# Fitting a minibinder to an organic solvent tolerance-like domain

The surface this binder covers is a stretch of β-strands and the loops between them. Glycines leave parts of it open and shallow, a phenylalanine and nearby histidines offer flat rings to lean against, and lysines add positive charge. It belongs to an organic solvent tolerance-like N-terminal domain-containing protein from Pseudomonadota.

Target sequence: MQSIAKRGFFFGLIGLCLFANAQSVCQKKSGEMICGPGEVDTMGASGVFKATETQFKKRLVVKGQAIMTNCRVNEMKVFGQALLSESYILGKTNIHGHLDAINTQFKKSVAVQSDQLRARGSSFTDLVISTTKASSLVELLDNTVVTGDIVFRGQPGTVLLSGGSRVTGKIINGKQQ

The starting design is a 73-residue minibinder: DELADEIYEKLAMDGSKFAFVMKDASDVVENSKNYKEIKKGLRKIEKKYESSPYGGKIKDRIDEAIKFIDKNE

In silico complex, binder last:
């Protein structure tokens, strides 16, 4: 009696709606990947990646430039530049390149392979700056807090604190100015 | 997969103008079957951008990536 209602076509339409809803969170526009609002488990992108009000529940990997506002991310890896605003990174962060963070909270360790890191109004636990070709500079501005250690691996680094920013732990292989 | 990440680490540059280089590199790595094809693809990227104002920097990073590949193949 209900064979038409049980057809894969009818079930396929329901599944298509669910699948389309997940796909509509992130879309390519003019060679850029643009996400949000919404949530997705895992996302990989190359080139320019932009996200607003998006949750990445497992992992985000960007090869290029990541520009993110009001996002939540578990694990994040960026090969290039990460510009983060008003975001929450719950898992580990690994940036090979430049990190610029504004009003962003990093709940687990952050590793950056760069000669520059800038953070404003942000919070970190442990921060590791690895091997650079020149002296590394970590700029912590506008009430930025590091509750763990800052470790410079390879070349010694410099930590610049301003605007009430502070490091609770140690600065290893580096100095505060 | 882990070796791919190290290739991307060698190529990574800060700045929005280099995002397209990383896109091209990602396409090369993902579509290549072996290190020989990756190296060939990276040299094509070098040539594609050789006339740009940043062609020299791109060449330097590609040279480092190929050096890493040669060391590990």
């Amino acid at each position: 009696m209900q064979s038409i209602a049980k057809r894969g076509f009818f079930f396929g339409l329901i599944g298509l709606c669910l699948f389309a809803n997940a796909q509509s969170v992130c879309q390519k526009k003019s060679g850029e990947m643009i996400c949000g609002p919404g949530e997705v488990d895992t996302m990989g992108a190359s080139g320019v990646f932009k996200a607003t009000e998006t949750q990445f529940k497992k992992r985000l990997v960007v090869k290029g430039q990541a520009i993110m506002t009001n996002c939540r991310v578990n694990e994040m890896k960026v090969f290039g530049q990460a510009l983060l605003s008003e975001s929450y990174i719950l898992g580990k962060t690994n940036i090979h390149g430049h990190l610029d963070a504004i009003n962003t909270q990093f709940k687990k360790s952050v590793a950056v392979q760069s000669d520059q890191l800038r953070a404003r109004g942000s919070s970190f636990t442990d921060l590791v700056i690895s091997t650079t070709k020149a002296s590394s500079l970590v700029e912590l501005l506008d009430n930025t807090v590091v509750t763990g250690d800052i470790v410079f691996r390879g070349q010694p680094g410099t930590v610049l604190l301003s605007g009430g920013s502070r490091v609770t732990g140690k600065i290893i292989n580096g100095k505060q100015q | 997969d882990e070796l791919a990440d190290e290739i991307y680490e060698k190529l990574a540059m800060d700045g929005s103008k280099f995002a397209f280089v990383m896109k091209d590199a990602s396409d090369v790595v993902e579509n290549s079957k072996n290190y020989k094809e990756i190296k060939k693809g990276l040299r094509k990227i070098e040539k594609k951008y050789e006339s740009s104002p940043y062609g020299g920097k791109i060449k330097d990073r590609i040279d480092e990536a190929i050096k890493f590949i040669d060391k590990n193949e």

Helix 1 of the binder and the loop after it lie against the target's K77, F79, H96 and H98. Helix 2 covers the target's S46, G47, K63 and G64, while helix 4 reaches its K133. All structures and effects on binding here are a prediction model's presumably reasonable guesses, not measurements. Each mutant is made from the best design so far and compared with it.

1. What does E9P do in helix 1, where the binder's glutamate rests against the target's F79 and H96? Predicted affinity falls. Proline still touches both rings, but the binder's D5 loses its contact with F79. Proline lacks the backbone NH that a helix uses for hydrogen bonding, so it probably distorts this stretch.

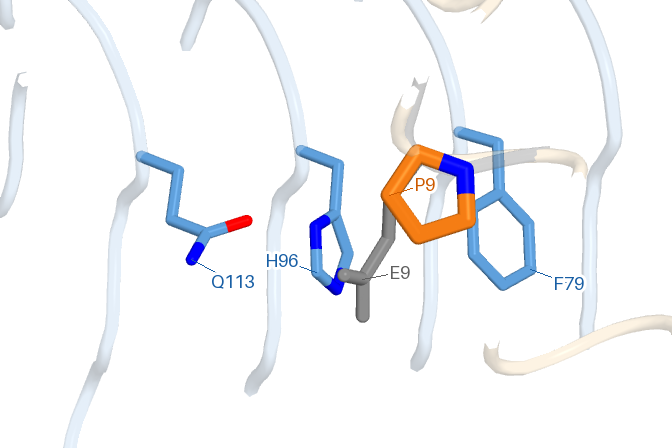
E9P beside the target's F79, H96 and Q113, with the old side chain in gray, the new one in orange and target residues in blue. Dashes in these pictures mark polar contacts in a single prediction; some don't hold up in repeat predictions, and the text doesn't count them.

2. What about K23E, which reverses a charge in helix 2 where the lysine lies over the target's S46 and G47? This mutant is predicted to bind more weakly. The glutamate keeps those neighbors and adds a salt bridge to the target's K28, so the contacts do not explain the loss.

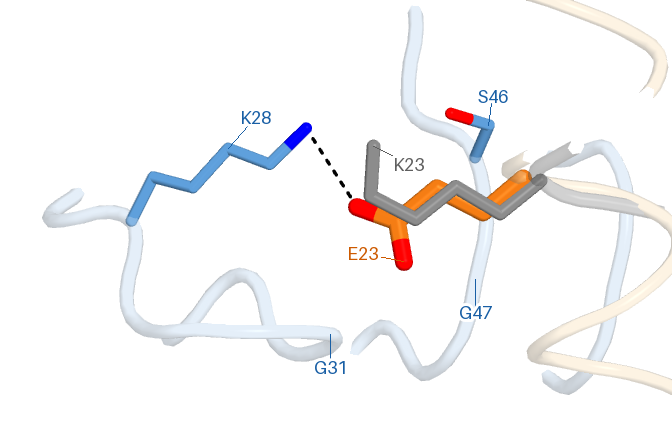
K23E with the target's K28, G31, S46 and G47.

3. How does E9D fare, shortening the acidic side chain that meets the target's F79 and H96? Predicted affinity is about unchanged, and the starting design stays in place. Aspartate gives up F79 but stays against H96 and forms a hydrogen bond with it, which may be a roughly even trade.

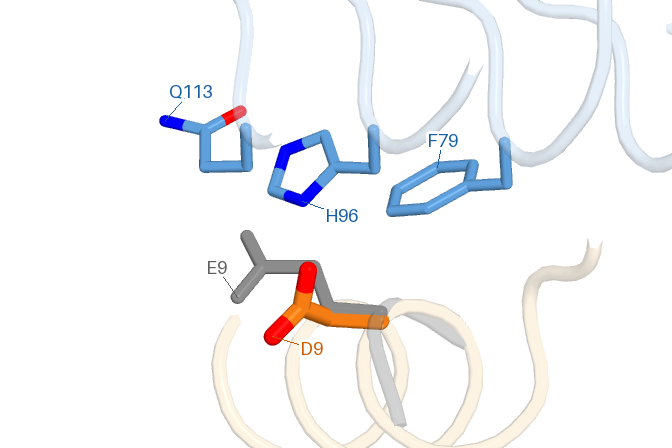
E9D with the target's F79, H96 and Q113.

4. What happens with G15V, at a loop glycine that only grazes the target's Q81? The substitution is expected to reduce affinity. Valine finds no lasting partner on the target. Glycine can take backbone angles that are difficult for a branched residue, so the cost may lie in the shape of the loop.

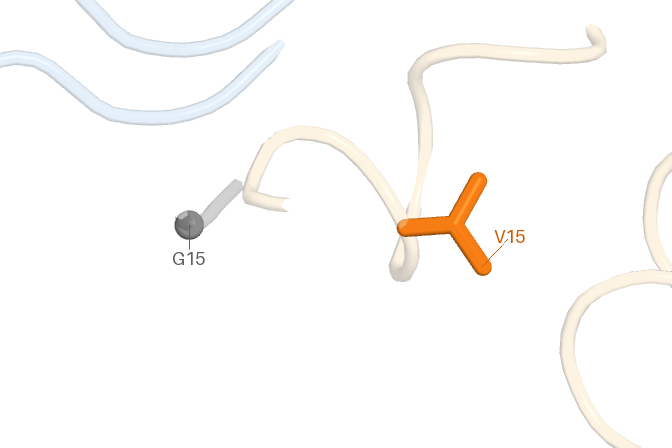
G15V, with the old binder laid onto the new pose and no target residue near enough to draw.

5. How does the design respond to E30L, where the helix 2 glutamate forms a salt bridge with the target's K63? The change is predicted to be harmful. Leucine makes no consistent contact with the target, so the likely cause is a charge pair lost with nothing to replace it.

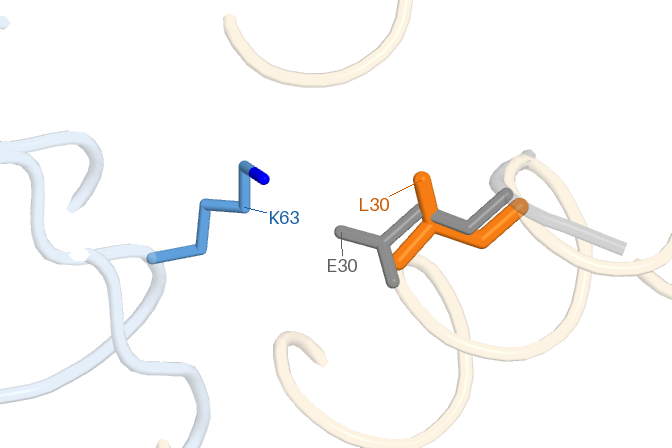
E30L with the target's K63.

6. And if E30R turns that same partner of the target's K63 into a positive residue? Predicted affinity falls here too. Arginine puts its charge near K63, and the binder's S26 loses its hydrogen bond to that lysine. Farther away, the binder's D14 leaves the target's H98 and sits near the target's D115, another acid. Repulsion at K63 may be shifting the whole binder.

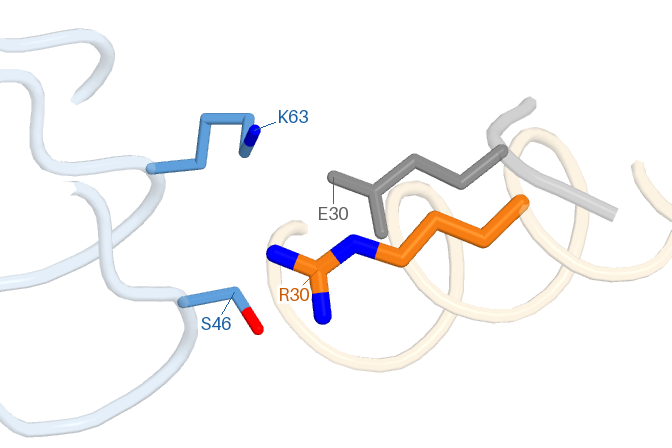
E30R with the target's S46 and K63.

7. What comes of E64R, a charge reversal in helix 4 at a glutamate paired with the target's K133? It is predicted to be harmless, though with no clear gain it is not kept. The salt bridge disappears, and arginine merely brushes the target's T132. This charge pair seems to matter less than the one with the target's K63.

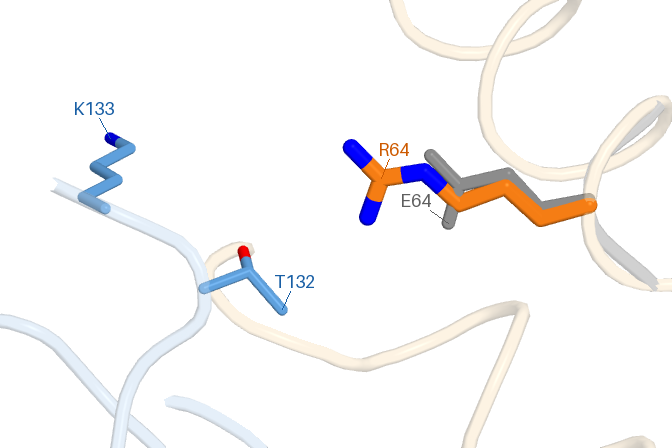
E64R with the target's T132 and K133.

8. What does E9F/M22I do, changing both the glutamate beside the target's F79 and H96 and the helix 2 methionine over its K63 and G64? Predicted affinity falls sharply. The binder can no longer be placed reliably on the target, so there are no new contacts to trust. A bulky ring at position 9 or a branched side chain at 22 could spoil the fit, but this mutant cannot separate them.

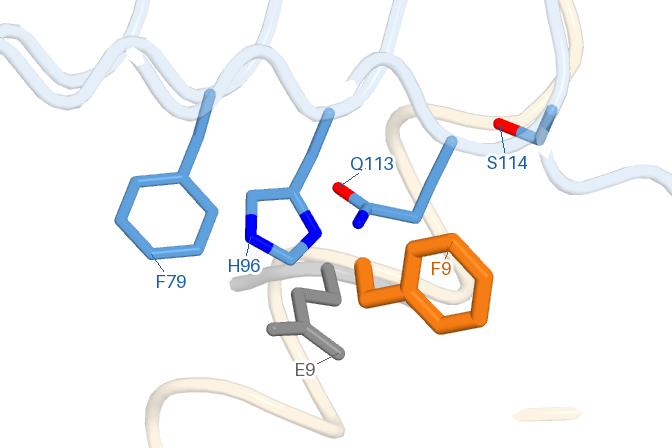
The E9F substitution with the target's F79, H96, Q113 and S114.

9. How about K23D/S26E, where the binder's lysine covers the target's S46 and G47 and its serine touches and hydrogen bonds to the target's K63? The pair is expected to reduce affinity greatly. No dependable binding arrangement emerges. Aspartate is a poor helix former, and glutamate may be too long for the serine's place, so either could be responsible. Nearby target lysines evidently do not guarantee that added acids will help.

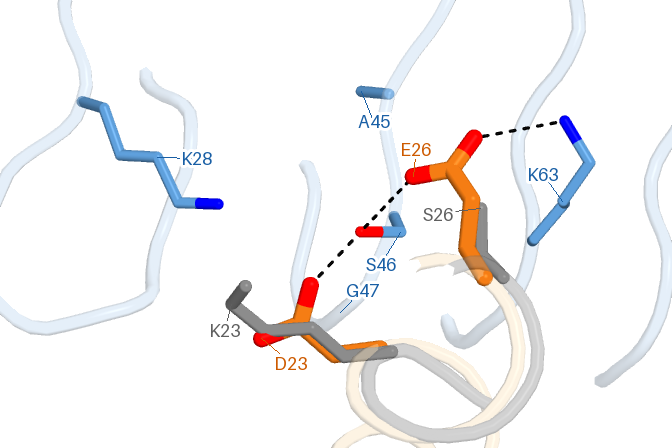
K23D/S26E with the target's K28, A45, S46, G47 and K63.

10. What follows from D14P, at a loop aspartate that leans on the target's H98? This mutant is predicted to bind more tightly and becomes the best design so far. Proline keeps the H98 contact and also meets the target's Q81. Its ring may steady the loop in a suitable shape while offering a compact surface to both residues. Removing the negative charge could contribute as well.

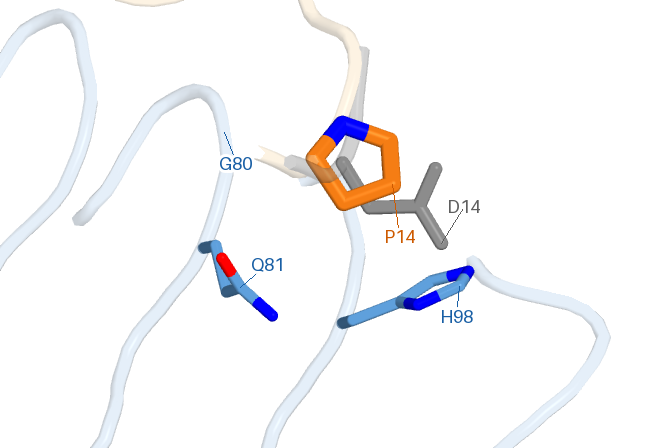
D14P with the target's G80, Q81 and H98.

11. With D14P carried forward, what is the effect of M22G, which removes the side chain lying across the target's K63 and G64? It is predicted to be very harmful. The binder's position on the target becomes uncertain. Methionine probably fills the space over G64, which has no side chain of its own, and a glycine in the binder would leave that space empty while also loosening helix 2.

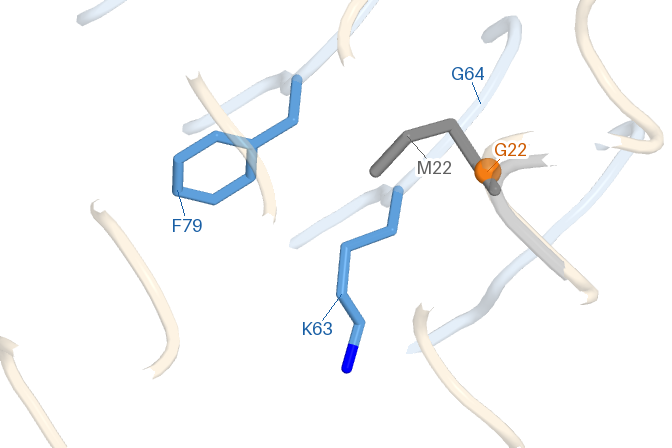
M22G with the target's K63, G64 and F79.

12. Where does P14Y/K23L lead, replacing the proline against the target's Q81 and H98 and the lysine against its S46 and G47? Predicted affinity falls. Tyrosine retains only H98, and leucine only S46. The binder's S26 also leaves the target's K63 and hydrogen bonds to S46 instead. The binder seems to settle differently, though neither substitution can be blamed alone.

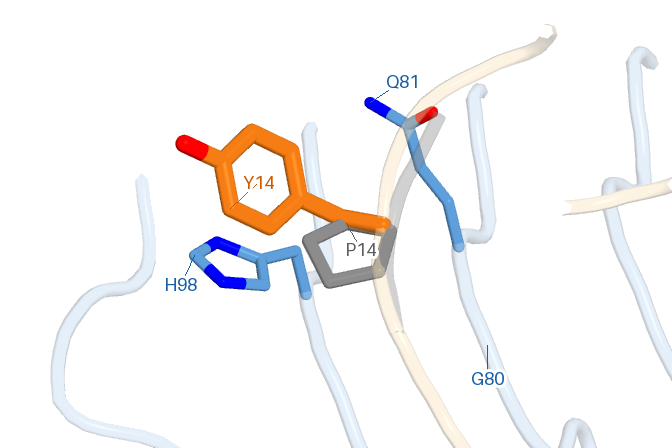
The P14Y substitution with the target's G80, Q81 and H98.

13. What if E9A/K23Q neutralizes both the glutamate at the target's F79 and H96 and the lysine at its S46 and G47? The combination is expected to enhance affinity, and both substitutions join D14P in the best design so far. Alanine and glutamine keep the same neighbors, while the binder's A19 gains a contact with the target's V48. Less bulk or less charge may let the helices sit more snugly, but the credit belongs to the pair.

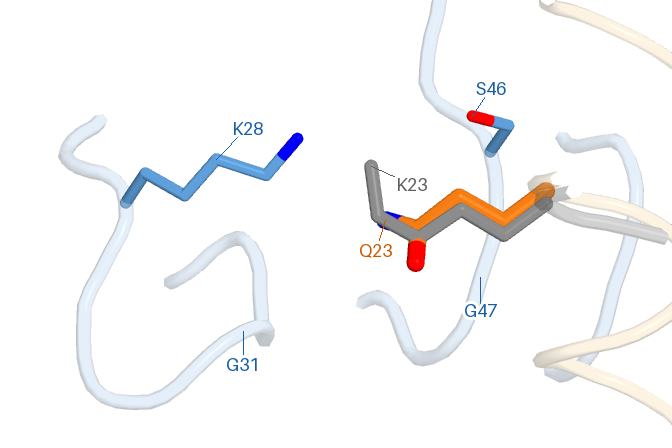
The K23Q substitution with the target's K28, G31, S46 and G47.

14. How does this design take M22R, which puts a long, charged side chain where methionine meets the target's K63 and G64? The mutant is predicted to bind far more weakly. It has no well-defined placement on the target. Arginine would bring a positive charge next to K63, in a spot that probably suits a nonpolar chain, so length alone appears insufficient.

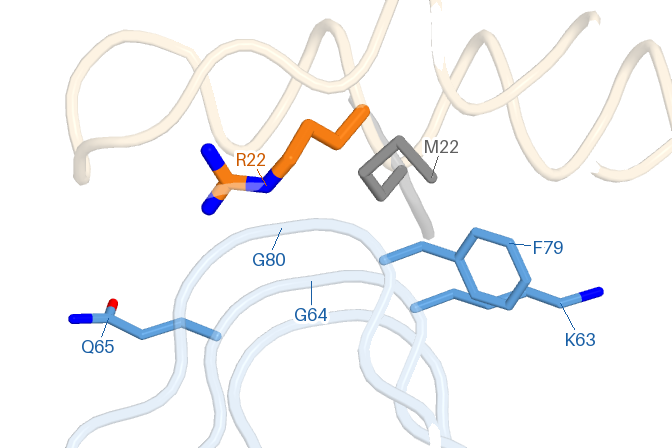
M22R with the target's K63, G64, Q65, F79 and G80.

15. What does A9F do alone, at the alanine now touching the target's F79 and H96? Predicted affinity falls steeply. The new ring keeps H96 and reaches the target's Q113 but loses F79, suggesting that it is too bulky to sit where alanine does. Phenylalanine may therefore have contributed to the E9F/M22I result, and the effect of isoleucine alone remains unknown.

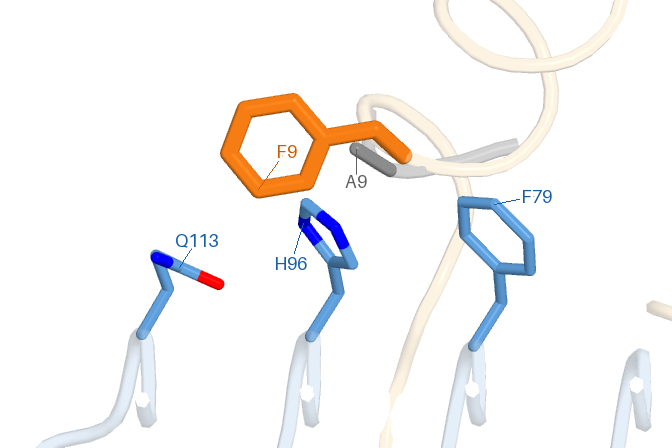
A9F with the target's F79, H96 and Q113.

16. What about F20Y/D60E, at positions in helices 2 and 4 that have no regular contact with the target? Predicted affinity stays about level, and the pair is not kept. Tyrosine comes to rest against the target's V48, while the glutamate finds no stable partner there. An added contact does not necessarily bring a predicted gain.

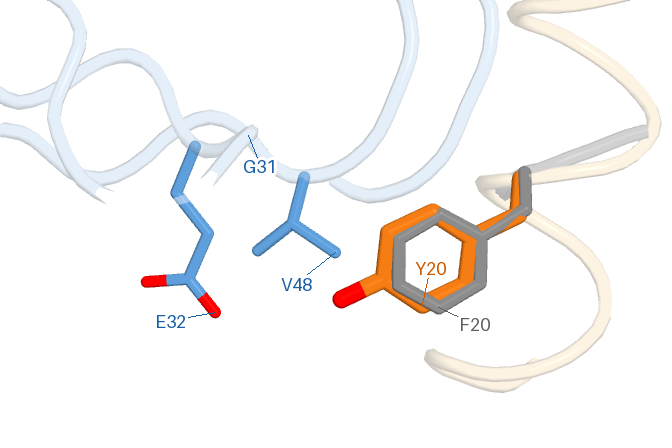
The F20Y substitution with the target's G31, E32 and V48.

The best design overall is mutant 13, which carries E9A/D14P/K23Q. It is predicted to bind far more tightly than the starting design, and its interface is modelled with confidence.

Final sequence: DELADEIYAKLAMPGSKFAFVMQDASDVVENSKNYKEIKKGLRKIEKKYESSPYGGKIKDRIDEAIKFIDKNE

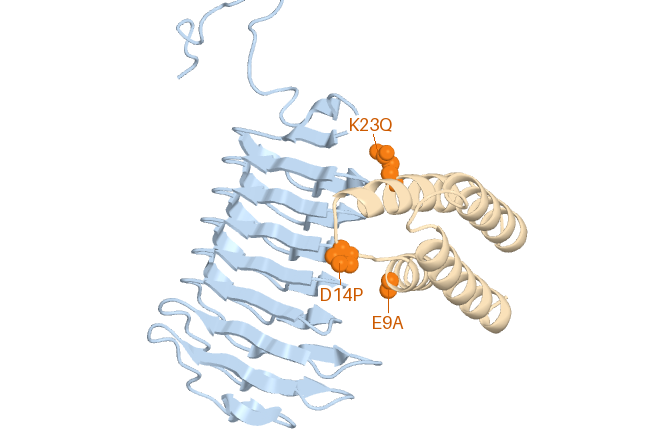
The whole final complex, with the target in pale blue, the binder in pale orange and side chains that differ from the start as orange spheres.

Along helix 1 and the following loop, the predictions favor a close fit to the target's rings. The binder's D5, Y8, A9 and A12 gather around the target's F79, and D5 also pairs with the target's K77. Binder position 9 accepts alanine or an acid, while proline and phenylalanine are best avoided there. In the loop, the favored residues are proline at 14, against the target's Q81 and H98, and glycine at 15, whose backbone hydrogen bonds to Q81 in the final model.

On helix 2, the predictions favor keeping the binder residues that surround the target's K63: a flexible, nonpolar methionine at 22, a small hydrogen-bonding serine at 26 and an acid at 30. Beside them, the binder's small A19 lies over the target's G47, V48 and G64, and a neutral, polar glutamine suits position 23, at least together with alanine at 9. The changes to avoid are glycine or arginine at 22, an acid at 23 and loss of the negative charge at 30. Helix 4 looks more forgiving, since its salt bridge to the target's K133 can be given up with little change in predicted affinity.